Engineer: The target is the bacterial ribosome-binding ATPase YchF, represented by this sequence: MFLDDLGLKESGLEKLIKASYRILGLQSFLTSGEDETRAWTIKIGTKAPQAAGKIHTDFERGFIKAEVVNYKDLLEQGSLAAAREKGLVGMEGKEYVVKDGDVILFRFNV

The starting binder is an antibody Fv: VH: QVQLVQSGAEVKKPGASVKVSCKASGYTSTNINIHWVRQAPGQGLEWMGYINLARGVPKYNEKFRGKATMTSDTSASTAYMELSSLRSDDTAVYYCARQLLTQSYIDYWGQGTTVTVSS VL: DIVMTQSPSTLSASVGDRVTITCKASQDIDWYLAWYQQKPGKAPKLLISDASIIQSGVPSRFSGSGSGTEFTLTISSLQPDDFATYFCQQSLRSNRTFGQGTKLEIK

Predicted structure:
Amino acid sequence: MFLDDLGLKESGLEKLIKASYRILGLQSFLTSGEDETRAWTIKIGTKAPQAAGKIHTDFERGFIKAEVVNYKDLLEQGSLAAAREKGLVGMEGKEYVVKDGDVILFRFNV
Amino acid sequence: QVQLVQSGAEVKKPGASVKVSCKASGYTSTNINIHWVRQAPGQGLEWMGYINLARGVPKYNEKFRGKATMTSDTSASTAYMELSSLRSDDTAVYYCARQLLTQSYIDYWGQGTTVTVSS
Amino acid sequence: DIVMTQSPSTLSASVGDRVTITCKASQDIDWYLAWYQQKPGKAPKLLISDASIIQSGVPSRFSGSGSGTEFTLTISSLQPDDFATYFCQQSLRSNRTFGQGTKLEIK
């Protein structure tokens, strides 16, 4: 996973132990934070509502949908809007299995 | 804290050009988009385009293609916008503003640079 | 271009009033709508992103709602600091567009 390509703020030590992630069956997804992009650690196979729950427990219960783009596509296109215009952004529901390096904007009820 | 600091006010004659700067500070990365928005006196906000600060790749509002040239200096964390062939109706406040690549919206704005074009 | 139309253009209200400002998009923009507040001589300030997400430091009396083509900004109990011009902006397309603005004035 190449979180550094986006200049992303690493949560804890996970970025420094990528080899350990593979052994532990872990991966990362990315969201927008107040000052910069945030990275979150999840188990491989985690679905979108449970991934939202890593941000805040209320977000899992309130999950509506997720806008998803891979970080490589986002960097190549230069913006979410540009990636969306190229059809690279998926609108995903509750059954979506999050992939490593997914950049996700969650929509939920609070 | 994130800050965008713009260059000072400019007074120009018709036909001249002006280059406005926008320096980003408080960031841990320069892989962001810097948008340019103008506001003519007493008017609303008009989007001019953006540039990816790290890659130096601009996207223009077609209305301003040829009038505005957007560039960046990644090592200085600075975006520039040059306006050419100035006319009196280019008189406005020009704002720069930040968009993180992982979000769709503009969040932080510079203080604005007033450009006045008069004989 | 996606045209953003605000109503009303000018709104007079008193402290304590509940006010609602409407923003209509010429196309479905899902939730890609932000609200900005601008006071005279100052840069715009982001209030609400993604139609309904209140930004840090913004008083809880501000709220946003809507999706698709119609959006509202609501101030539940107007305060003196809230007299300003409000703009909506769509961010679905790379070519951003703003509404024409709503000037909120003291009655």

Where does it sit?

Analyst: Across the acidic stretch from Glu34 to Glu36, the strands bearing Thr37 and Arg107, and helical residues including Leu74, Arg84 and Glu85. Target residues have no prefix, H: and L: mark the binder's heavy and light chains, and numbering is sequential along each chain. All structures and binding effects here are predicted, not measured.

Engineer: What does H:Ser104Leu + L:Ser52Tyr do?

Analyst: Predicted affinity is lower, so the start remains the incumbent, our best design so far. H:Ser104 in CDR-H3 only grazes Leu80, as L:Ser52 in CDR-L2 does Arg107. Larger side chains may not fit, but there is no reliable pose to show that.

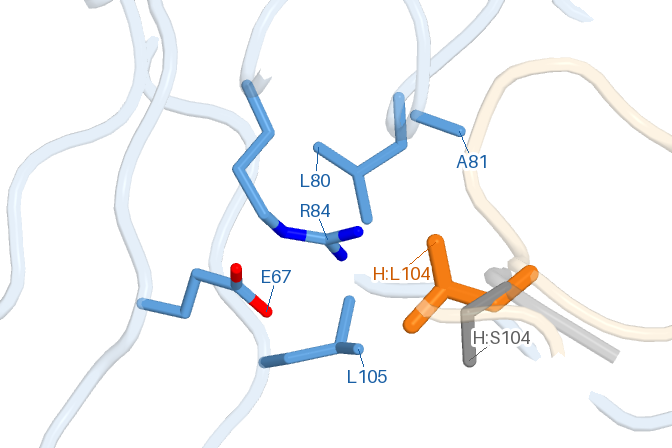
H:Ser104Leu near Leu80, Ala81 and Arg84, with the old side chain gray, the new one orange and target residues blue. These views use one predicted model apiece and draw its polar contacts as dashes; only those that persist from model to model count as bonds in the text.

Engineer: And L:Ser56Gly?

Analyst: It is predicted to impair binding. This CDR-L2 serine merely brushes Glu34, which explains little. Glycine might loosen the loop, though the variant's placement is uncertain.

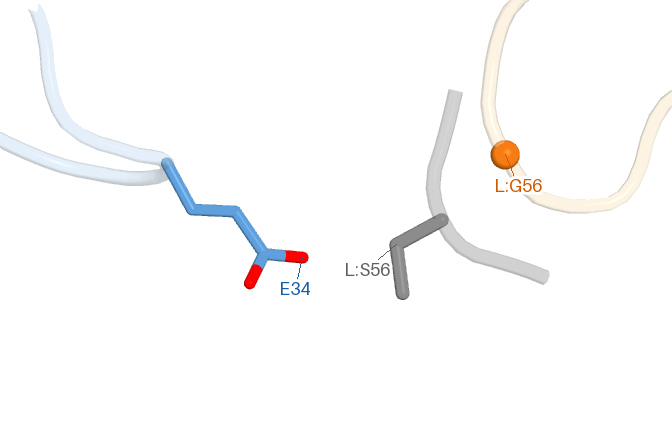
L:Ser56Gly beside Glu34.

Engineer: How does H:Ala54Leu + L:Trp31Asp fare?

Analyst: Its predicted affinity is lower. H:Ala54 in CDR-H2 has no lasting contact, whereas L:Trp31 in CDR-L1 lies against Lys65, Met91 and Arg107. Losing that broad ring is a plausible cause, but the substitutions come together and yield no dependable pose.

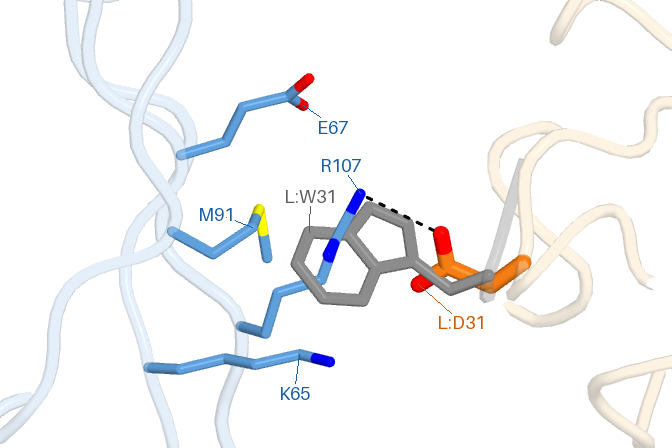
L:Trp31Asp with Lys65, Met91 and Arg107.

Engineer: What about H:Thr102Asp + H:Gln103Asn, in CDR-H3?

Analyst: The pair is predicted to impair binding. H:Thr102 nestles among Ser32, Thr37 and Val103 and hydrogen-bonds to Thr37, while H:Gln103 bonds to Ser32. The new geometry is unclear, but aspartate may be costly to bury, and asparagine has less reach.

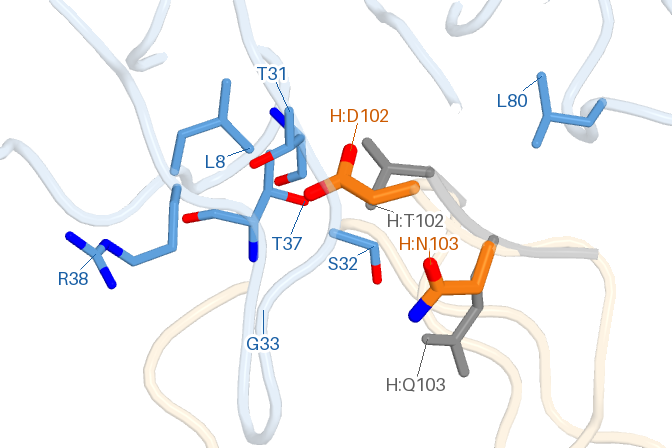
H:Thr102Asp + H:Gln103Asn overlaid on the incumbent's pose, near Ser32 and Thr37.

Engineer: And H:Thr102Leu + L:Ser52Asp?

Analyst: Predicted affinity is lower. Leucine lacks the hydroxyl that bonds to Thr37, and the aspartate replaces a serine in faint contact with Arg107. With no trustworthy pose, their effects cannot be separated.

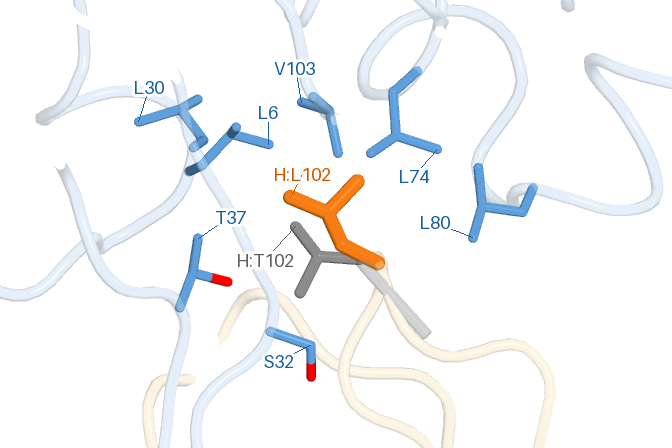
H:Thr102Leu overlaid on the incumbent's pose, among Ser32, Thr37 and Val103.

Engineer: What comes of H:Asn31Trp + L:Asp50Arg?

Analyst: Predicted affinity is higher, and this design becomes the incumbent. In CDR-H1, H:Asn31 bonds to the backbone of Asp5; tryptophan instead rests against Leu6, Leu30, Tyr71 and Leu75, a hydrophobic patch suited to a large ring. In CDR-L2, the bond from the L:Asp50 backbone to Arg107 goes, and the arginine just skims Phe106. Elsewhere, H:Asn52 gains a bond to the Gly78 backbone and L:Asp30 loses its salt bridge to Lys65. The new packing probably helps, though neither substitution is tested alone.

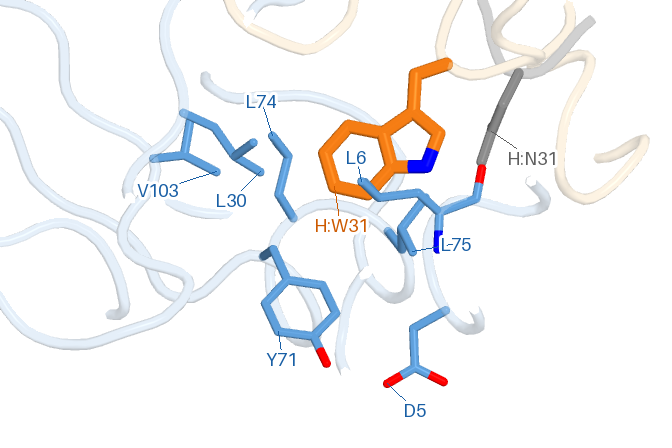
H:Asn31Trp with Leu6, Leu30, Tyr71 and Leu75.

Engineer: How about L:Arg93Ser?

Analyst: It is predicted to impair binding severely. This CDR-L3 arginine forms a salt bridge with Glu85, for which serine lacks the charge. That is the likely cost, although the variant cannot be placed reliably.

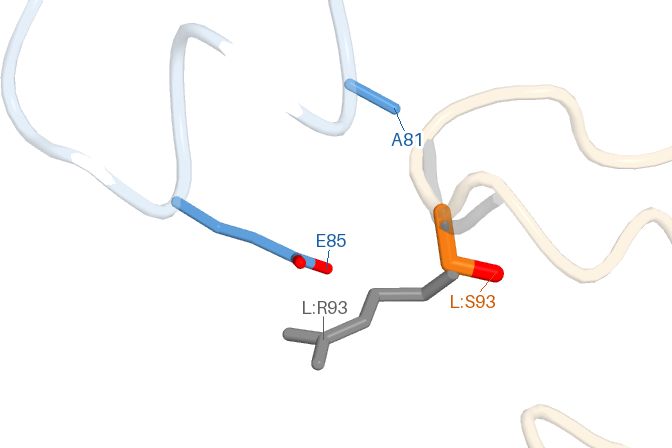
L:Arg93Ser overlaid on the incumbent's pose, beside Ala81 and Glu85.

Engineer: And H:Gln103Ala + L:Gln55Arg?

Analyst: Together they are predicted to improve binding, and both carry forward. H:Gln103 lies against Ser32 and bonds to it through its own backbone, while alanine only grazes Ser32 and Leu80. In CDR-L2, L:Gln55 has no stable contact, but arginine lies along Glu34, pairs with its charge and bonds to its backbone. H:Arg98 also regains a bond to that backbone, while H:Thr102 loses its bonding to Ser32. Engaging the acidic loop seems to outweigh those losses.

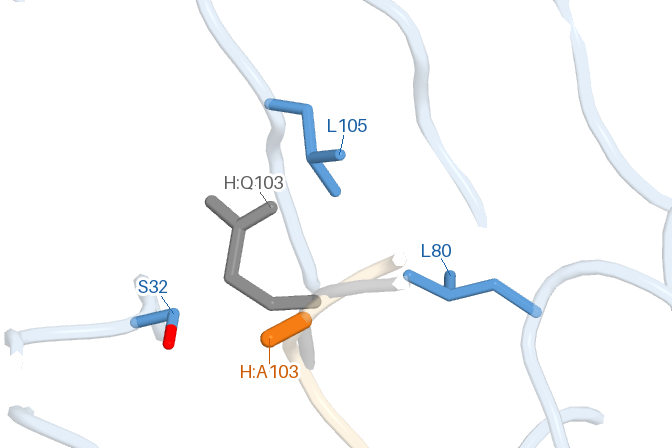
H:Gln103Ala with Ser32, Leu80 and Leu105.

Engineer: What does H:Arg98Lys do?

Analyst: Predicted affinity is far lower. This CDR-H3 arginine hydrogen-bonds to the backbone of Glu34 and Asp35, whereas lysine holds no steady contact. H:Tyr108 also loses its bond to Asp35, and H:Asp107 ends up near that like charge. Positive charge alone apparently cannot replace arginine's forked hydrogen-bonding group.

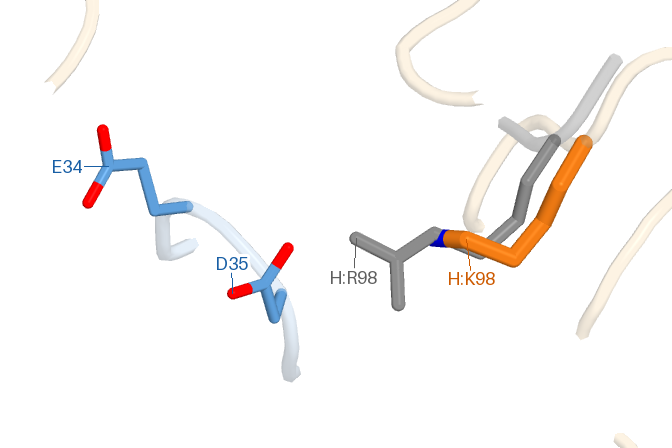
H:Arg98Lys beside Glu34 and Asp35.

Engineer: And H:Thr102Leu by itself?

Analyst: It is predicted to impair binding greatly. Leucine extends the packing to Leu30, Thr31 and Leu74, but the Thr37 hydrogen bond disappears, as does the bond from H:Arg98 to Glu34. A compact polar fit appears to matter more here than added hydrophobic surface.

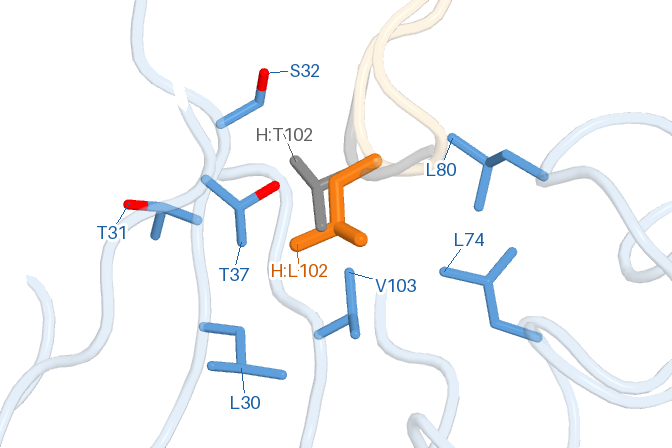
H:Thr102Leu among Leu30, Ser32, Thr37, Leu74 and Val103.

Engineer: What about H:Arg55Ala, in CDR-H2?

Analyst: That design has much lower predicted affinity. The arginine scarcely reaches Leu75 and alanine makes no lasting contact, so the contacts do not explain a drop this large.

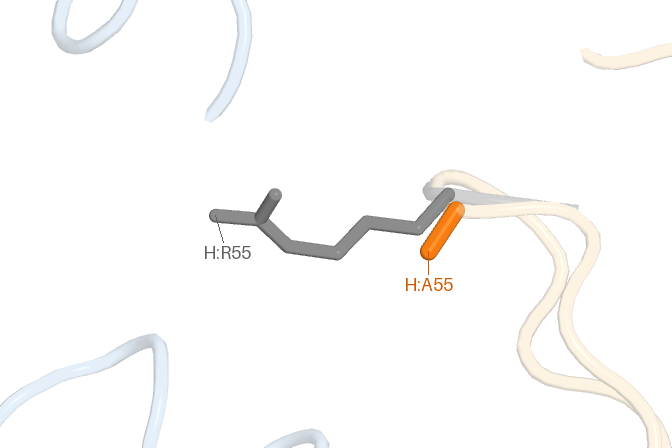
H:Arg55Ala, with the incumbent overlaid on the variant's pose and no target residue near enough to draw.

Engineer: How does H:Trp31Leu fare?

Analyst: Predicted affinity is far lower. In the incumbent, the tryptophan spans Asp5, Leu30, Tyr71 and Leu75. Leucine gives no dependable pose, but the result suggests that a smaller hydrophobic side chain cannot cover this patch.

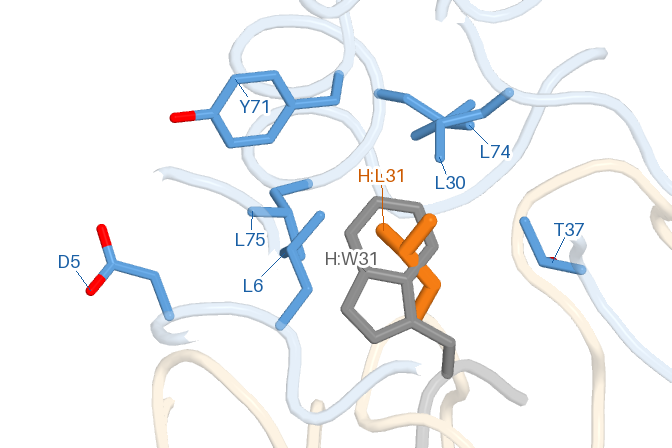
H:Trp31Leu with Asp5, Leu30, Tyr71 and Leu75.

Engineer: And H:Trp31Asp + L:Ser91Tyr?

Analyst: They are predicted to impair binding sharply. Aspartate rests only against Leu6, giving up the ring's broad packing and bringing charge to a greasy surface. In CDR-L3, tyrosine brushes Ala81 and Arg84 just as serine does, so the lost tryptophan is the likelier cause.

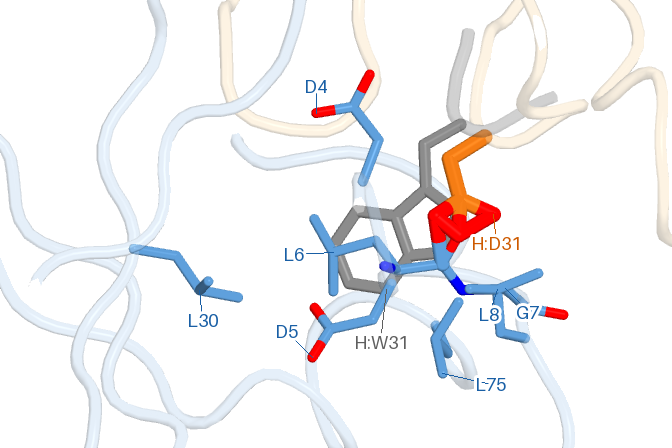
H:Trp31Asp near Asp5, Leu6, Leu30 and Leu75.

Engineer: What happens with H:Ala103Val + L:Tyr32Thr?

Analyst: Predicted affinity is much lower. Valine, like alanine, only skims Ser32 and Leu80. L:Tyr32 in CDR-L1 bonds to Glu67 and leans on Arg84, while threonine keeps just a trace of the Arg84 contact. Its short reach may be responsible, although H:Arg98 also lets go of Glu34, and H:Thr102 trades packing for a hydrogen bond at Ser32.

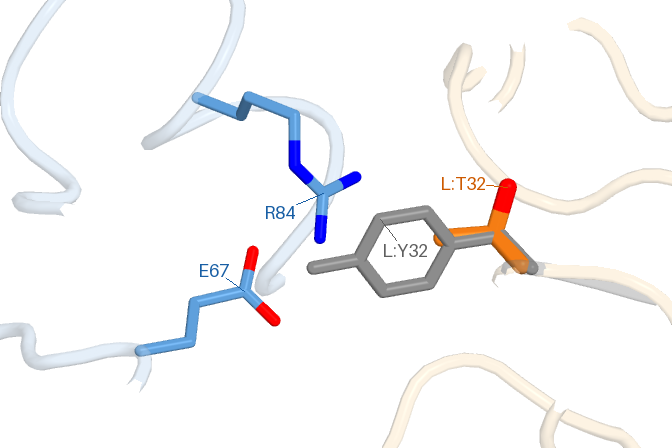
L:Tyr32Thr with Glu67 and Arg84.

Engineer: And H:Arg98Tyr?

Analyst: It is predicted to impair binding. Tyrosine makes no steady contact in place of arginine's bonds to the Glu34 and Asp35 backbone. H:Tyr105 picks up a bond to the Glu34 backbone, which may partly compensate.

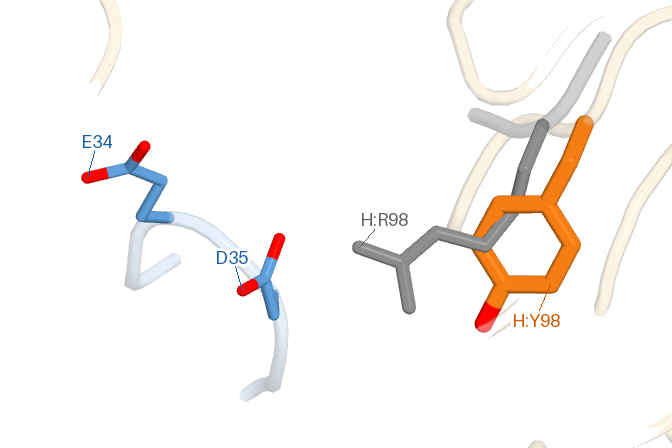
H:Arg98Tyr beside Glu34 and Asp35.

Engineer: What does H:Leu100Asn + L:Asp30Tyr give?

Analyst: Far lower predicted affinity. In CDR-H3, leucine's packing against Glu36 gives way to a hydrogen bond with Thr37. In CDR-L1, L:Asp30 forms a salt bridge with Arg107 in the incumbent, and tyrosine finds no partner. The new bond apparently cannot repay those losses, and either substitution could dominate.

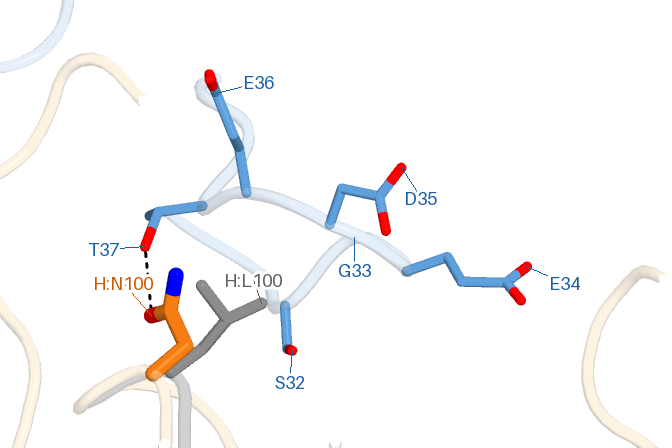
H:Leu100Asn along the target stretch from Ser32 to Thr37.

Engineer: How about H:Asn52Leu?

Analyst: Predicted affinity is higher, making this the incumbent. The CDR-H2 asparagine by now only grazes Gly78, and leucine lightly touches both Leu75 and Gly78. A nonpolar side chain may shed water more cheaply there, but such faint contacts leave the reason open.

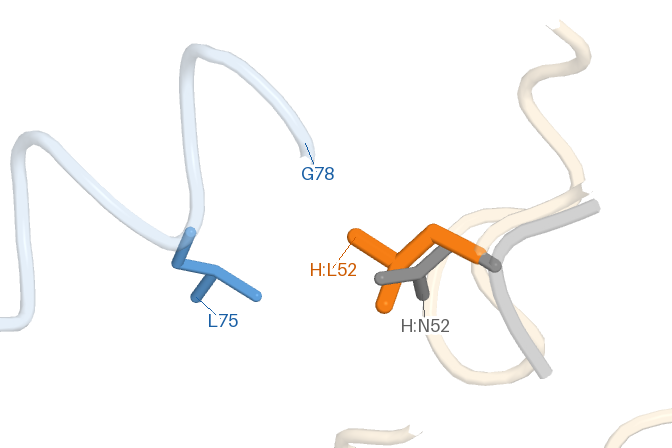
H:Asn52Leu beside Leu75 and Gly78.

Engineer: Which design ranks best overall?

Analyst: The one carrying H:Asn31Trp + H:Asn52Leu + H:Gln103Ala + L:Asp50Arg + L:Gln55Arg. Its predicted affinity is far higher than the start's, and its interface is modelled with confidence.

Its sequence is: VH: QVQLVQSGAEVKKPGASVKVSCKASGYTSTWINIHWVRQAPGQGLEWMGYILLARGVPKYNEKFRGKATMTSDTSASTAYMELSSLRSDDTAVYYCARQLLTASYIDYWGQGTTVTVSS VL: DIVMTQSPSTLSASVGDRVTITCKASQDIDWYLAWYQQKPGKAPKLLISRASIIRSGVPSRFSGSGSGTEFTLTISSLQPDDFATYFCQQSLRSNRTFGQGTKLEIK

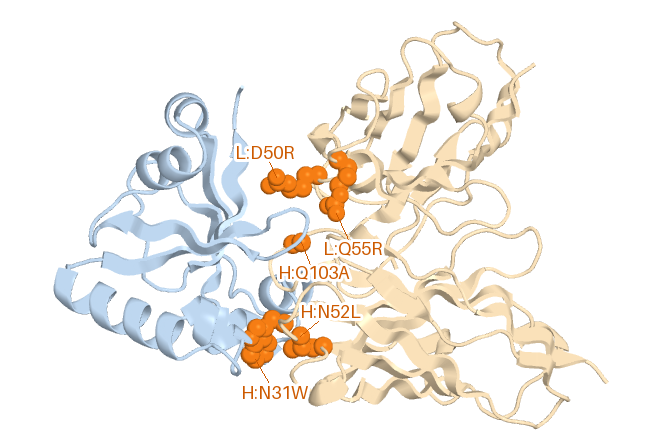
The whole final complex, with the target pale blue, the binder pale orange and side chains that differ from the start as orange spheres.

Engineer: So what does this target want from a binder?

Analyst: The predictions favor a large aromatic, H:Trp31, on the hydrophobic patch around Leu6 and Leu75, with H:Leu52 nearby. At the acidic loop they favor arginines that bond to the backbone, H:Arg98 and L:Arg55, the latter also pairing with the charge of Glu34. Small, polar H:Thr102 suits Thr37, and positive L:Arg93 suits Glu85.

They also support keeping H:Leu100 against Glu36, L:Asp30 and L:Trp31 at Arg107, and L:Tyr32 at Glu67 and Arg84. That evidence, like the case for L:Arg55, comes from paired substitutions.

They disfavor shrinking H:Trp31, putting lysine or tyrosine in place of H:Arg98, and trading the hydroxyl of H:Thr102 for bulk. Even trimming H:Arg55 or L:Ser56 lowers predicted affinity, so a faint contact does not make a side chain expendable.